# Editing a minibinder against a Lactobacillaceae acyltransferase

Target, a Lactobacillaceae acyltransferase: MNKTYKILVNTLAPSILANGGLRKKILKLSGFKIGSGLRINSGFHFDSNNVQIGNNVVINHFFNFFDAGKNAKLIIEDNVFIGPNCHIVAMSHEIGTSMQRADKTYAKDITIGRGSWIGADVKILPGVTVAEGCVIGASATVTKSTEPNGLYVGIPAKRIRDLVVNN

Starting binder: SKEEEEERIFKRRLLKVIEESKSEGRLDNIPYLAIIIYLFIKGFVPKEDKEKYLKKYLKFVSSGNPTFDELLDFVKSV

Computed backbone of the complex, before any changes:
Amino acid sequence: MNKTYKILVNTLAPSILANGGLRKKILKLSGFKIGSGLRINSGFHFDSNNVQIGNNVVINHFFNFFDAGKNAKLIIEDNVFIGPNCHIVAMSHEIGTSMQRADKTYAKDITIGRGSWIGADVKILPGVTVAEGCVIGASATVTKSTEPNGLYVGIPAKRIRDLVVNN
Amino acid sequence: SKEEEEERIFKRRLLKVIEESKSEGRLDNIPYLAIIIYLFIKGFVPKEDKEKYLKKYLKFVSSGNPTFDELLDFVKSV
């Protein structure tokens, strides 16, 4: 993401001075693909603009998408609700030798499936798909892809309950 | 060419944002649109033309409260 897009996305759009309509316009101007009805609160940061957001998504304050400029894809599907202070971590390092543990970088895409509710202060790691209809408990770390319609909690996040499938 | 395509795409999107703000009557967006136009010149106009368009921009904003149509006309002229 070039310097102009970084300023637009990470300085102008997340400011508490920007209204929600203008915030969305700036993100679209910057190459985001956004459906209808997005509500996104202030204080967010996106390392790249390879981002697709569906319809009726809510993203609360201090959302962070980290990919270290690797242009990883982030997909947030329809009807997703994301609590405050969530971190979507799409980049990591291979574990190197004891001389330098942070070795070669890699990036992997992340998807948050339709209808899922991401609790406050959740971290989602590289390559994870949160399946549709999941609830991720506050402060959880999602290290592996989930199965649909489950409640996941803890570090690492584990499925503790099946959720009722509704229409 | 790649830079020229990126300028064209950003310019097209910027014109759309100004038009949408105009149609919605969002006069409160005007100061932000002015900032975005400055960033357009700094980020997408070729280096050899930047000083020219920055001077033109400064003259444009010093004349007072721009209308949406004046913002559109300015961007089209770049």
């Amino acid at each position: 993401m070039n310097k102009t897009y970084k300023i637009l996305v990470n300085t102008l759009a997340p400011s508490i001075l920007a209204n929600g309509g203008l915030r969305k316009k700036i993100l679209k101007l910057s190459g985001f693909k956004i459906g209808s009805g997005l509500r996104i609160n202030s204080g967010f940061h996106f390392d790249s603009n390879n981002v697709q957001i569906g319809n009726n998504v809510v993203i609360n304050h201090f959302f962070n998408f980290f990919d270290a400029g690797k242009n990883a894809k982030l997909i947030i599907e329809d009807n997703v609700f994301i609590g405050p202070n969530c971190h979507i971590v799409a980049m990591s390092h291979e574990i190197g030798t004891s001389m330098q543990r942070a070795d070669k970088t890699y990036a992997k895409d992340i998807t948050i499936g339709r209808g899922s509710w991401i609790g406050a202060d959740v971290k989602i790691l590289p390559g994870v798909t949160v399946a549709e209809g999941c609830v991720i408990g506050a402060s959880a770390t999602v290290t592996k892809s989930t199965e649909p319609n489950g409640l996941y909690v803890g570090i690492p996040a584990k499925r503790i309950r099946d959720l009722v499938v509704n229409n | 060419s790649k830079e020229e395509e990126e300028e064209r795409i950003f310019k097209r999107r910027l014109l759309k944002v100004i038009e949408e703000s105009k149609s919605e009557g969002r006069l409160d967006n005007i100061p932000y649109l002015a900032i975005i136009i400055y960033l357009f010149i700094k980020g997408f106009v070729p280096k050899e033309d930047k000083e020219k368009y920055l001077k033109k921009y400064l003259k444009f904003v010093s004349s007072g409260n721009p209308t949406f149509d004046e913002l559109l006309d300015f961007v089209k002229s770049v």

All structures and outcomes here are computed predictions, with no laboratory measurement behind them.

## E70D

Problem: What does shortening an acidic binder side chain with E70D do?

Solution: The edit is predicted to be harmless. Neither residue at this helix 4 position makes steady contact with the target. The starting design remains the parent, the best design so far.

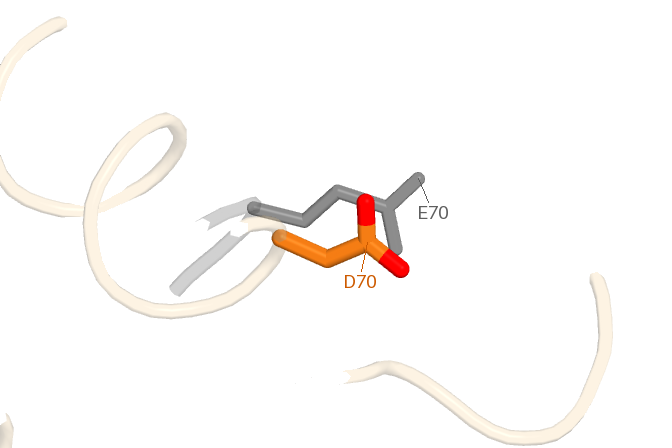
E70D, with no target residue nearby; close-ups show old side chains gray, new ones orange and target residues blue. These views use one predicted model apiece and draw its polar contacts as dashes; the text goes by what most predictions agree on, which may be fewer bonds.

## R13E and F44D

Problem: How do two new acids, R13E and F44D, fare?

Solution: Computed binding goes down sharply, and no reliable pose emerges. In the parent, R13 rests against target L29, and F44 against target T4 and Y5. Negative charge may suit these partly nonpolar surfaces poorly, but neither edit is isolated.

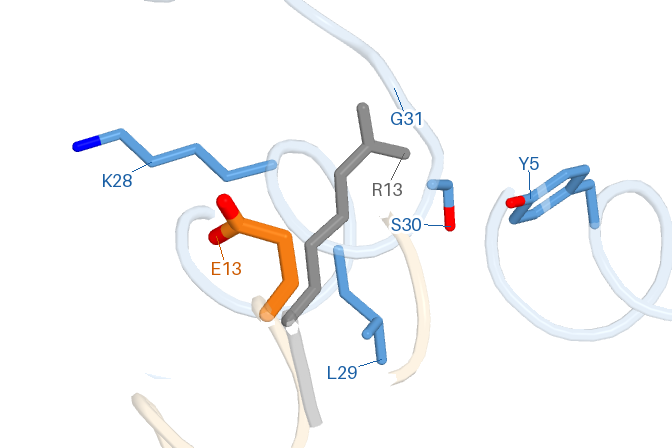
R13E, overlaid on the parent's pose, near target K28, L29 and S30.

## I36Y

Problem: What happens when I36Y puts a ring on helix 2?

Solution: It is predicted to destabilize the complex greatly. Binder I36 nestles among target L8, L12 and I26. Tyrosine is probably too bulky or polar for this hydrophobic patch, though the variant's placement is uncertain.

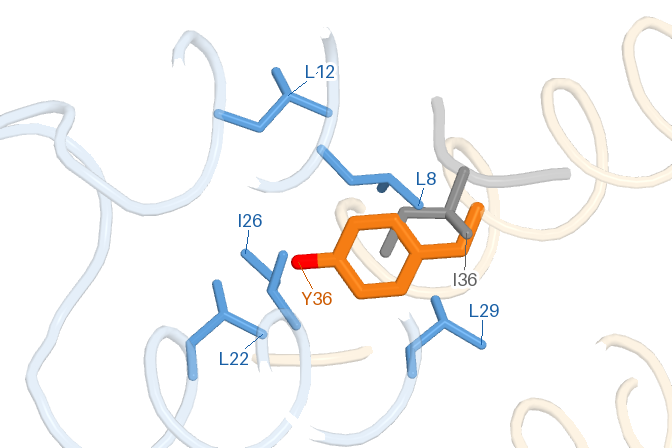
I36Y among target L8, L12 and I26.

## Y32M

Problem: What follows from trading a ring for a flexible chain with Y32M?

Solution: The edit is predicted to improve binding and is carried forward. On helix 2, M32 keeps tyrosine's contacts with target L12, L17, A18 and L22. The hydrogen bond to target L17's backbone disappears, as does binder I36's contact with target L12. Methionine may fit this nonpolar site well enough to outweigh both losses.

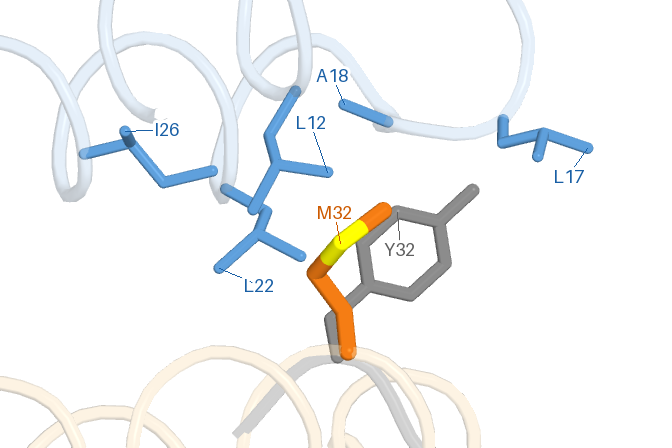
Y32M beside target L12, L17, A18 and L22.

## F10E

Problem: How does F10E in helix 1 affect the complex?

Solution: It is predicted to weaken binding severely, leaving no dependable pose. The parent's F10 lies against target Y5, L8 and L29, where glutamate would probably bury a charge and sacrifice hydrophobic packing.

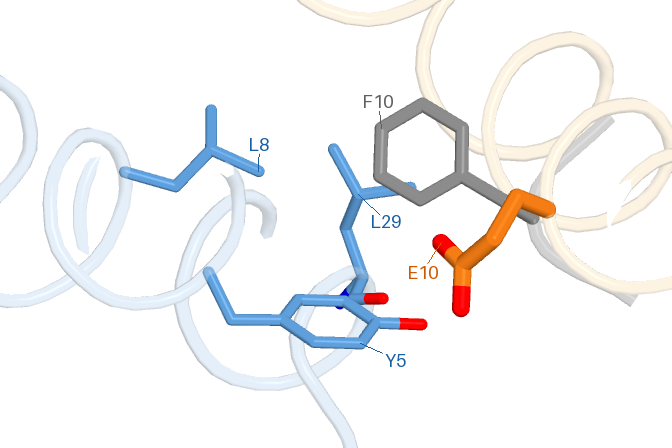
F10E, overlaid on the parent's pose, near target Y5, L8 and L29.

## R26K and F44I

Problem: What do R26K and F44I do together?

Solution: They are predicted to impair binding greatly. The parent's loop residue R26 only grazes target N19, while F44 meets target T4 and Y5. The variant cannot be placed reliably, so contacts do not reveal which edit matters.

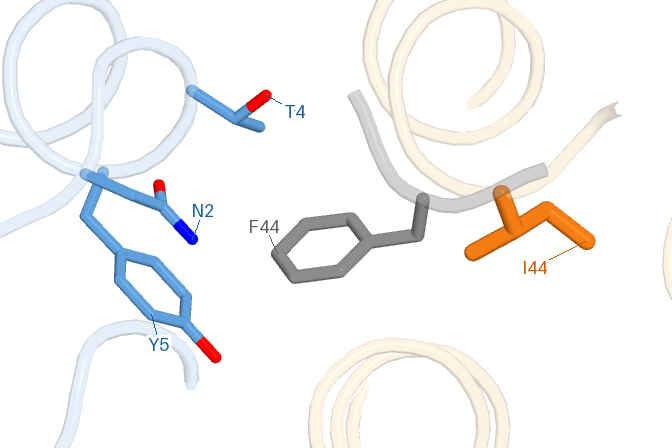
F44I near target N2, T4 and Y5.

## F44I, L58K and F60L

Problem: What if F44I comes with L58K and F60L instead?

Solution: Computed binding goes up, and all three edits enter the parent. Binder I44 keeps target T4 but loses Y5, while positions 58 and 60 in helix 3 make no steady target contact before or after. These contacts do not explain the gain. F44I appears tolerable here, suggesting that the previous loss involves R26K or that particular pairing.

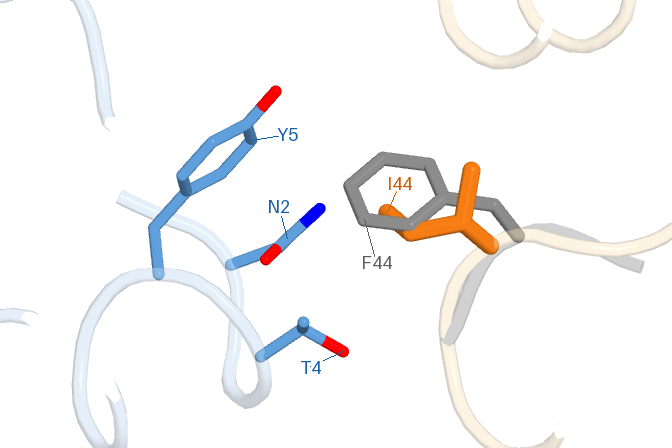
F44I beside target N2, T4 and Y5.

## F10I, R13H and I44L

Problem: How does the variant with F10I, R13H and I44L compare?

Solution: It is predicted to destabilize the complex badly, and its pose is unresolved. In the parent, F10 and R13 share target L29, and I44 touches target T4. Smaller residues at 10 and 13 might leave target L29 poorly covered, although the edits cannot be separated.

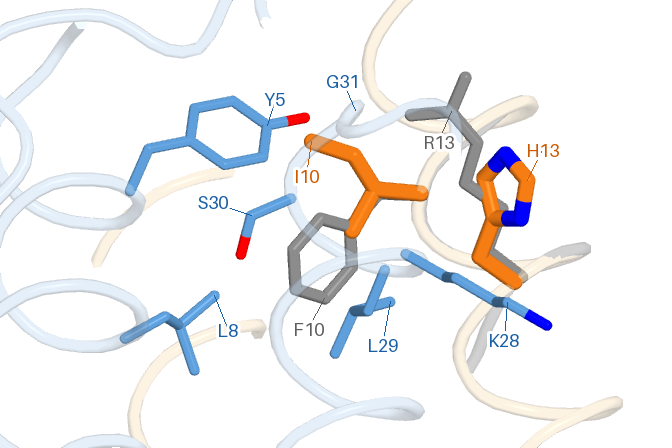
F10I and R13H, overlaid on the parent's pose, near target Y5, L8 and L29.

## E6T, V17W and M32T

Problem: What results from E6T, V17W and M32T?

Solution: Computed binding falls steeply, with no trustworthy pose. The parent's E6 hydrogen-bonds to target N2, V17 touches target K25, and M32 sits among target leucines. A lost hydrogen bond, crowding by tryptophan or threonine's short, polar side chain could each contribute.

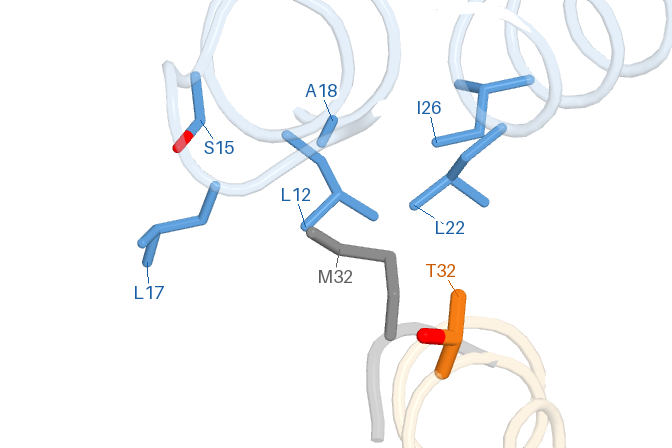
M32T near target L12, L17, A18 and L22.

## E24Y and L39F

Problem: What do the aromatic edits E24Y and L39F bring?

Solution: The pair is predicted to be very harmful. Binder E24 forms a salt bridge with target K25, whereas Y24 finds no steady partner. Binder position 39 touches target I7 either way. The lost charge pair is a plausible cause, but phenylalanine's bulk may also matter.

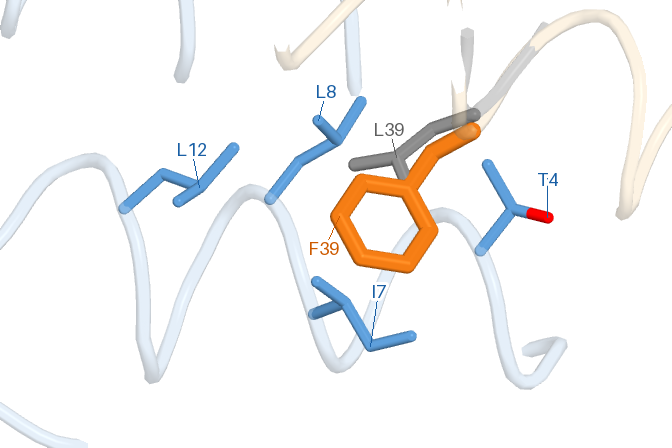
L39F near target T4, I7 and L8.

## A34L and D49K

Problem: Do A34L in helix 2 and D49K in helix 3 change anything?

Solution: They are predicted to stabilize the complex, and both join the parent. Neither position steadily touches the target before or after, but binder L39 gains contact with target L8. The effect may be indirect, through helix packing or charge, and neither edit can be credited alone.

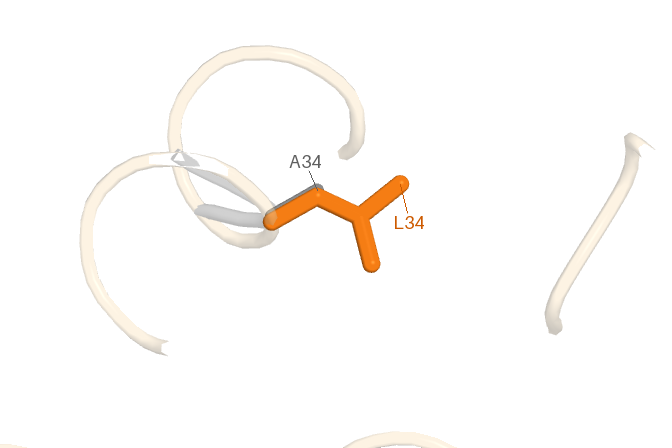
A34L, with no target residue close enough to draw.

## R13Y, E24Q and L39Y

Problem: Where do R13Y, E24Q and L39Y lead?

Solution: They are predicted to weaken binding greatly, and the binder's placement becomes unclear. The parent's R13 touches target L29, E24 pairs with target K25, and L39 meets target I7 and L8. Neutralizing position 24 or fitting in the larger, polar rings could be costly.

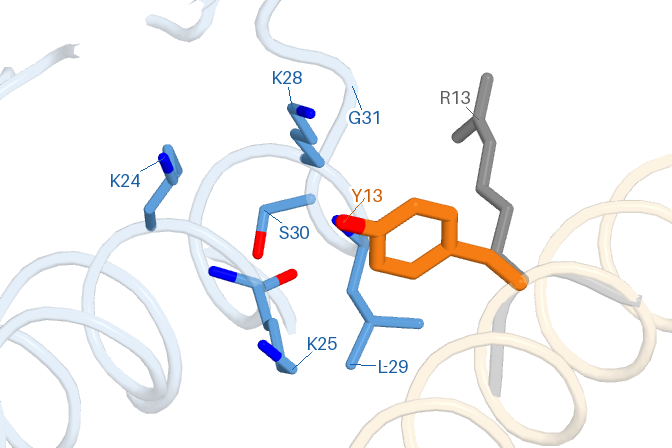
R13Y, overlaid on the parent's pose, near target K25, K28 and L29.

## E6M

Problem: What is the effect of E6M in helix 1?

Solution: Computed binding drops a long way, without a credible pose. In the current parent, E6 both lies against target Y5 and hydrogen-bonds to it. Methionine offers no comparable polar group, which suggests that this bond or the charge matters.

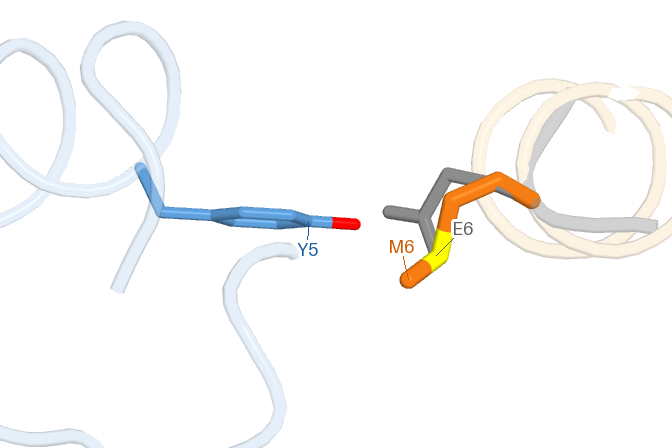
E6M, overlaid on the parent's pose, beside target Y5.

## L39A

Problem: What happens when L39A trims a side chain on helix 2?

Solution: The edit is predicted to impair binding. Leucine packs against target I7 and L8, while alanine merely brushes target T4 and L8. Binder F10 gains target T4, and binder L14 and V17 gain target L29, but these apparently cannot replace leucine's hydrophobic contact.

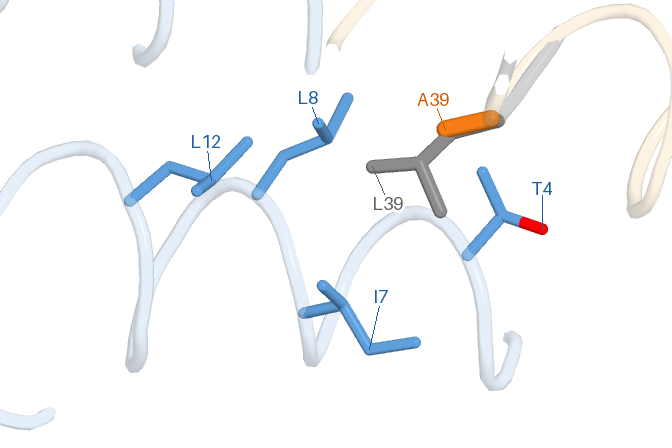
L39A near target T4, I7 and L8.

## N29Y and I44L

Problem: How do N29Y and I44L, both on helix 2, fare?

Solution: Computed binding goes down. Binder Y29 keeps asparagine's hydrogen bond to target N19 and contact with L22, adding packing against target N19 and K25 and a bond to L22's backbone. Binder L44 still touches target T4. However, binder M32 loses target A18 and binder L39 loses target L8, so the local gains may come at the expense of hydrophobic fit.

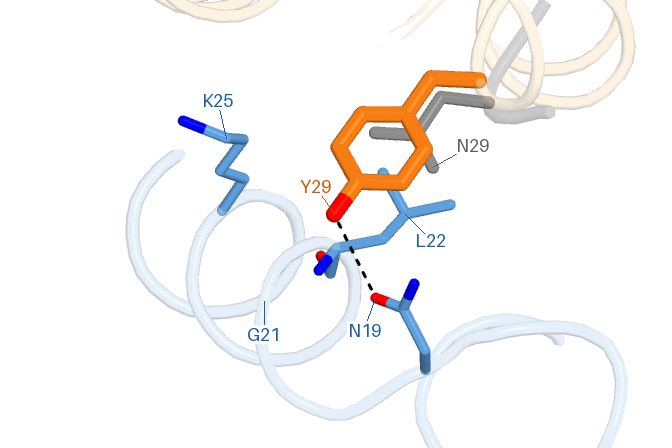
N29Y beside target N19, L22 and K25.

## E6Q, L14K and I35Q

Problem: What comes of E6Q, L14K and I35Q?

Solution: The set is predicted to be highly harmful and gives no clear pose. The parent's E6 bonds to target Y5, L14 skims target L29, and I35 contacts target L12. Removing the acid or making the two hydrophobic positions polar could disturb the interface or the fold.

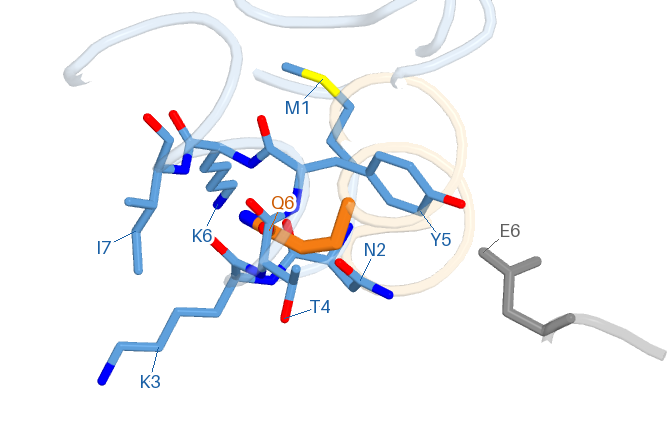
E6Q, overlaid on the parent's pose, near target N2 and Y5.

## V17Y and N29L

Problem: How does the complex respond to V17Y and N29L?

Solution: The edits are predicted to destabilize it greatly, leaving its arrangement uncertain. The parent's V17 touches target K25, and N29 hydrogen-bonds to target N19. Leucine's side chain cannot make that bond, and tyrosine may crowd the lysine.

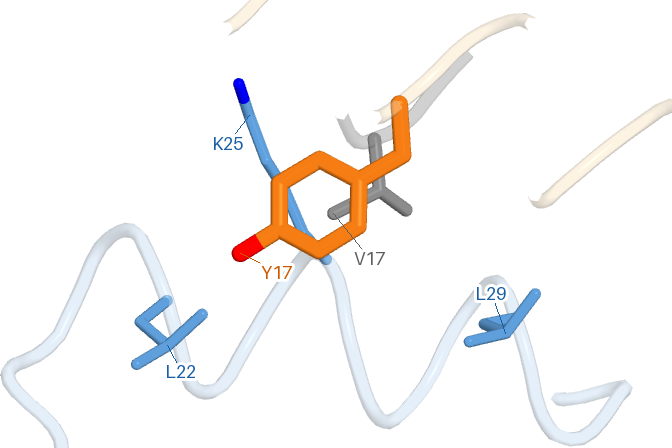
V17Y near target L22, K25 and L29.

## What the predictions favor

The best design carries Y32M, F44I, L58K, F60L, A34L and D49K, and is predicted to bind far better than the start.

Final binder: SKEEEEERIFKRRLLKVIEESKSEGRLDNIPMLLIIIYLFIKGIVPKEKKEKYLKKYKKLVSSGNPTFDELLDFVKSV

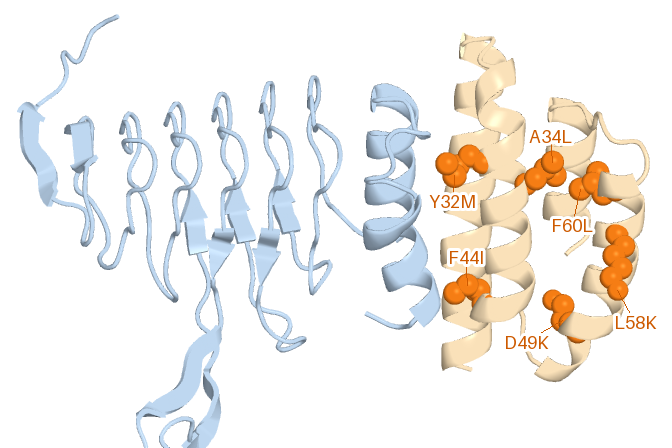
The final complex, with the target pale blue, the binder pale orange and side chains that differ from the start as orange spheres.

The predictions favor two binder helices covering the target's leucine-rich surface. Helix 1 supplies aromatic F10 against target Y5, L8 and L29. Helix 2 supplies medium-sized nonpolar residues: I35, I36, L39, I44 and flexible M32, which outperforms tyrosine beside target L12, L17, A18 and L22.

Around this core, they favor keeping polar partners: binder E6 for target Y5, binder N29 for target N19, and acidic binder E24 for target K25. The binder's R13 covers target L29, while its V17 and E20 flank target K25. Among these rim positions, only E6 is tested alone.

The predictions disfavor an acid at binder position 10, tyrosine at 36, alanine at 39 and methionine at 6. Every variant adding an aromatic ring at the interface also fares worse, though usually alongside other edits. Close fit appears to matter more than added bulk, and edits away from the interface can help too.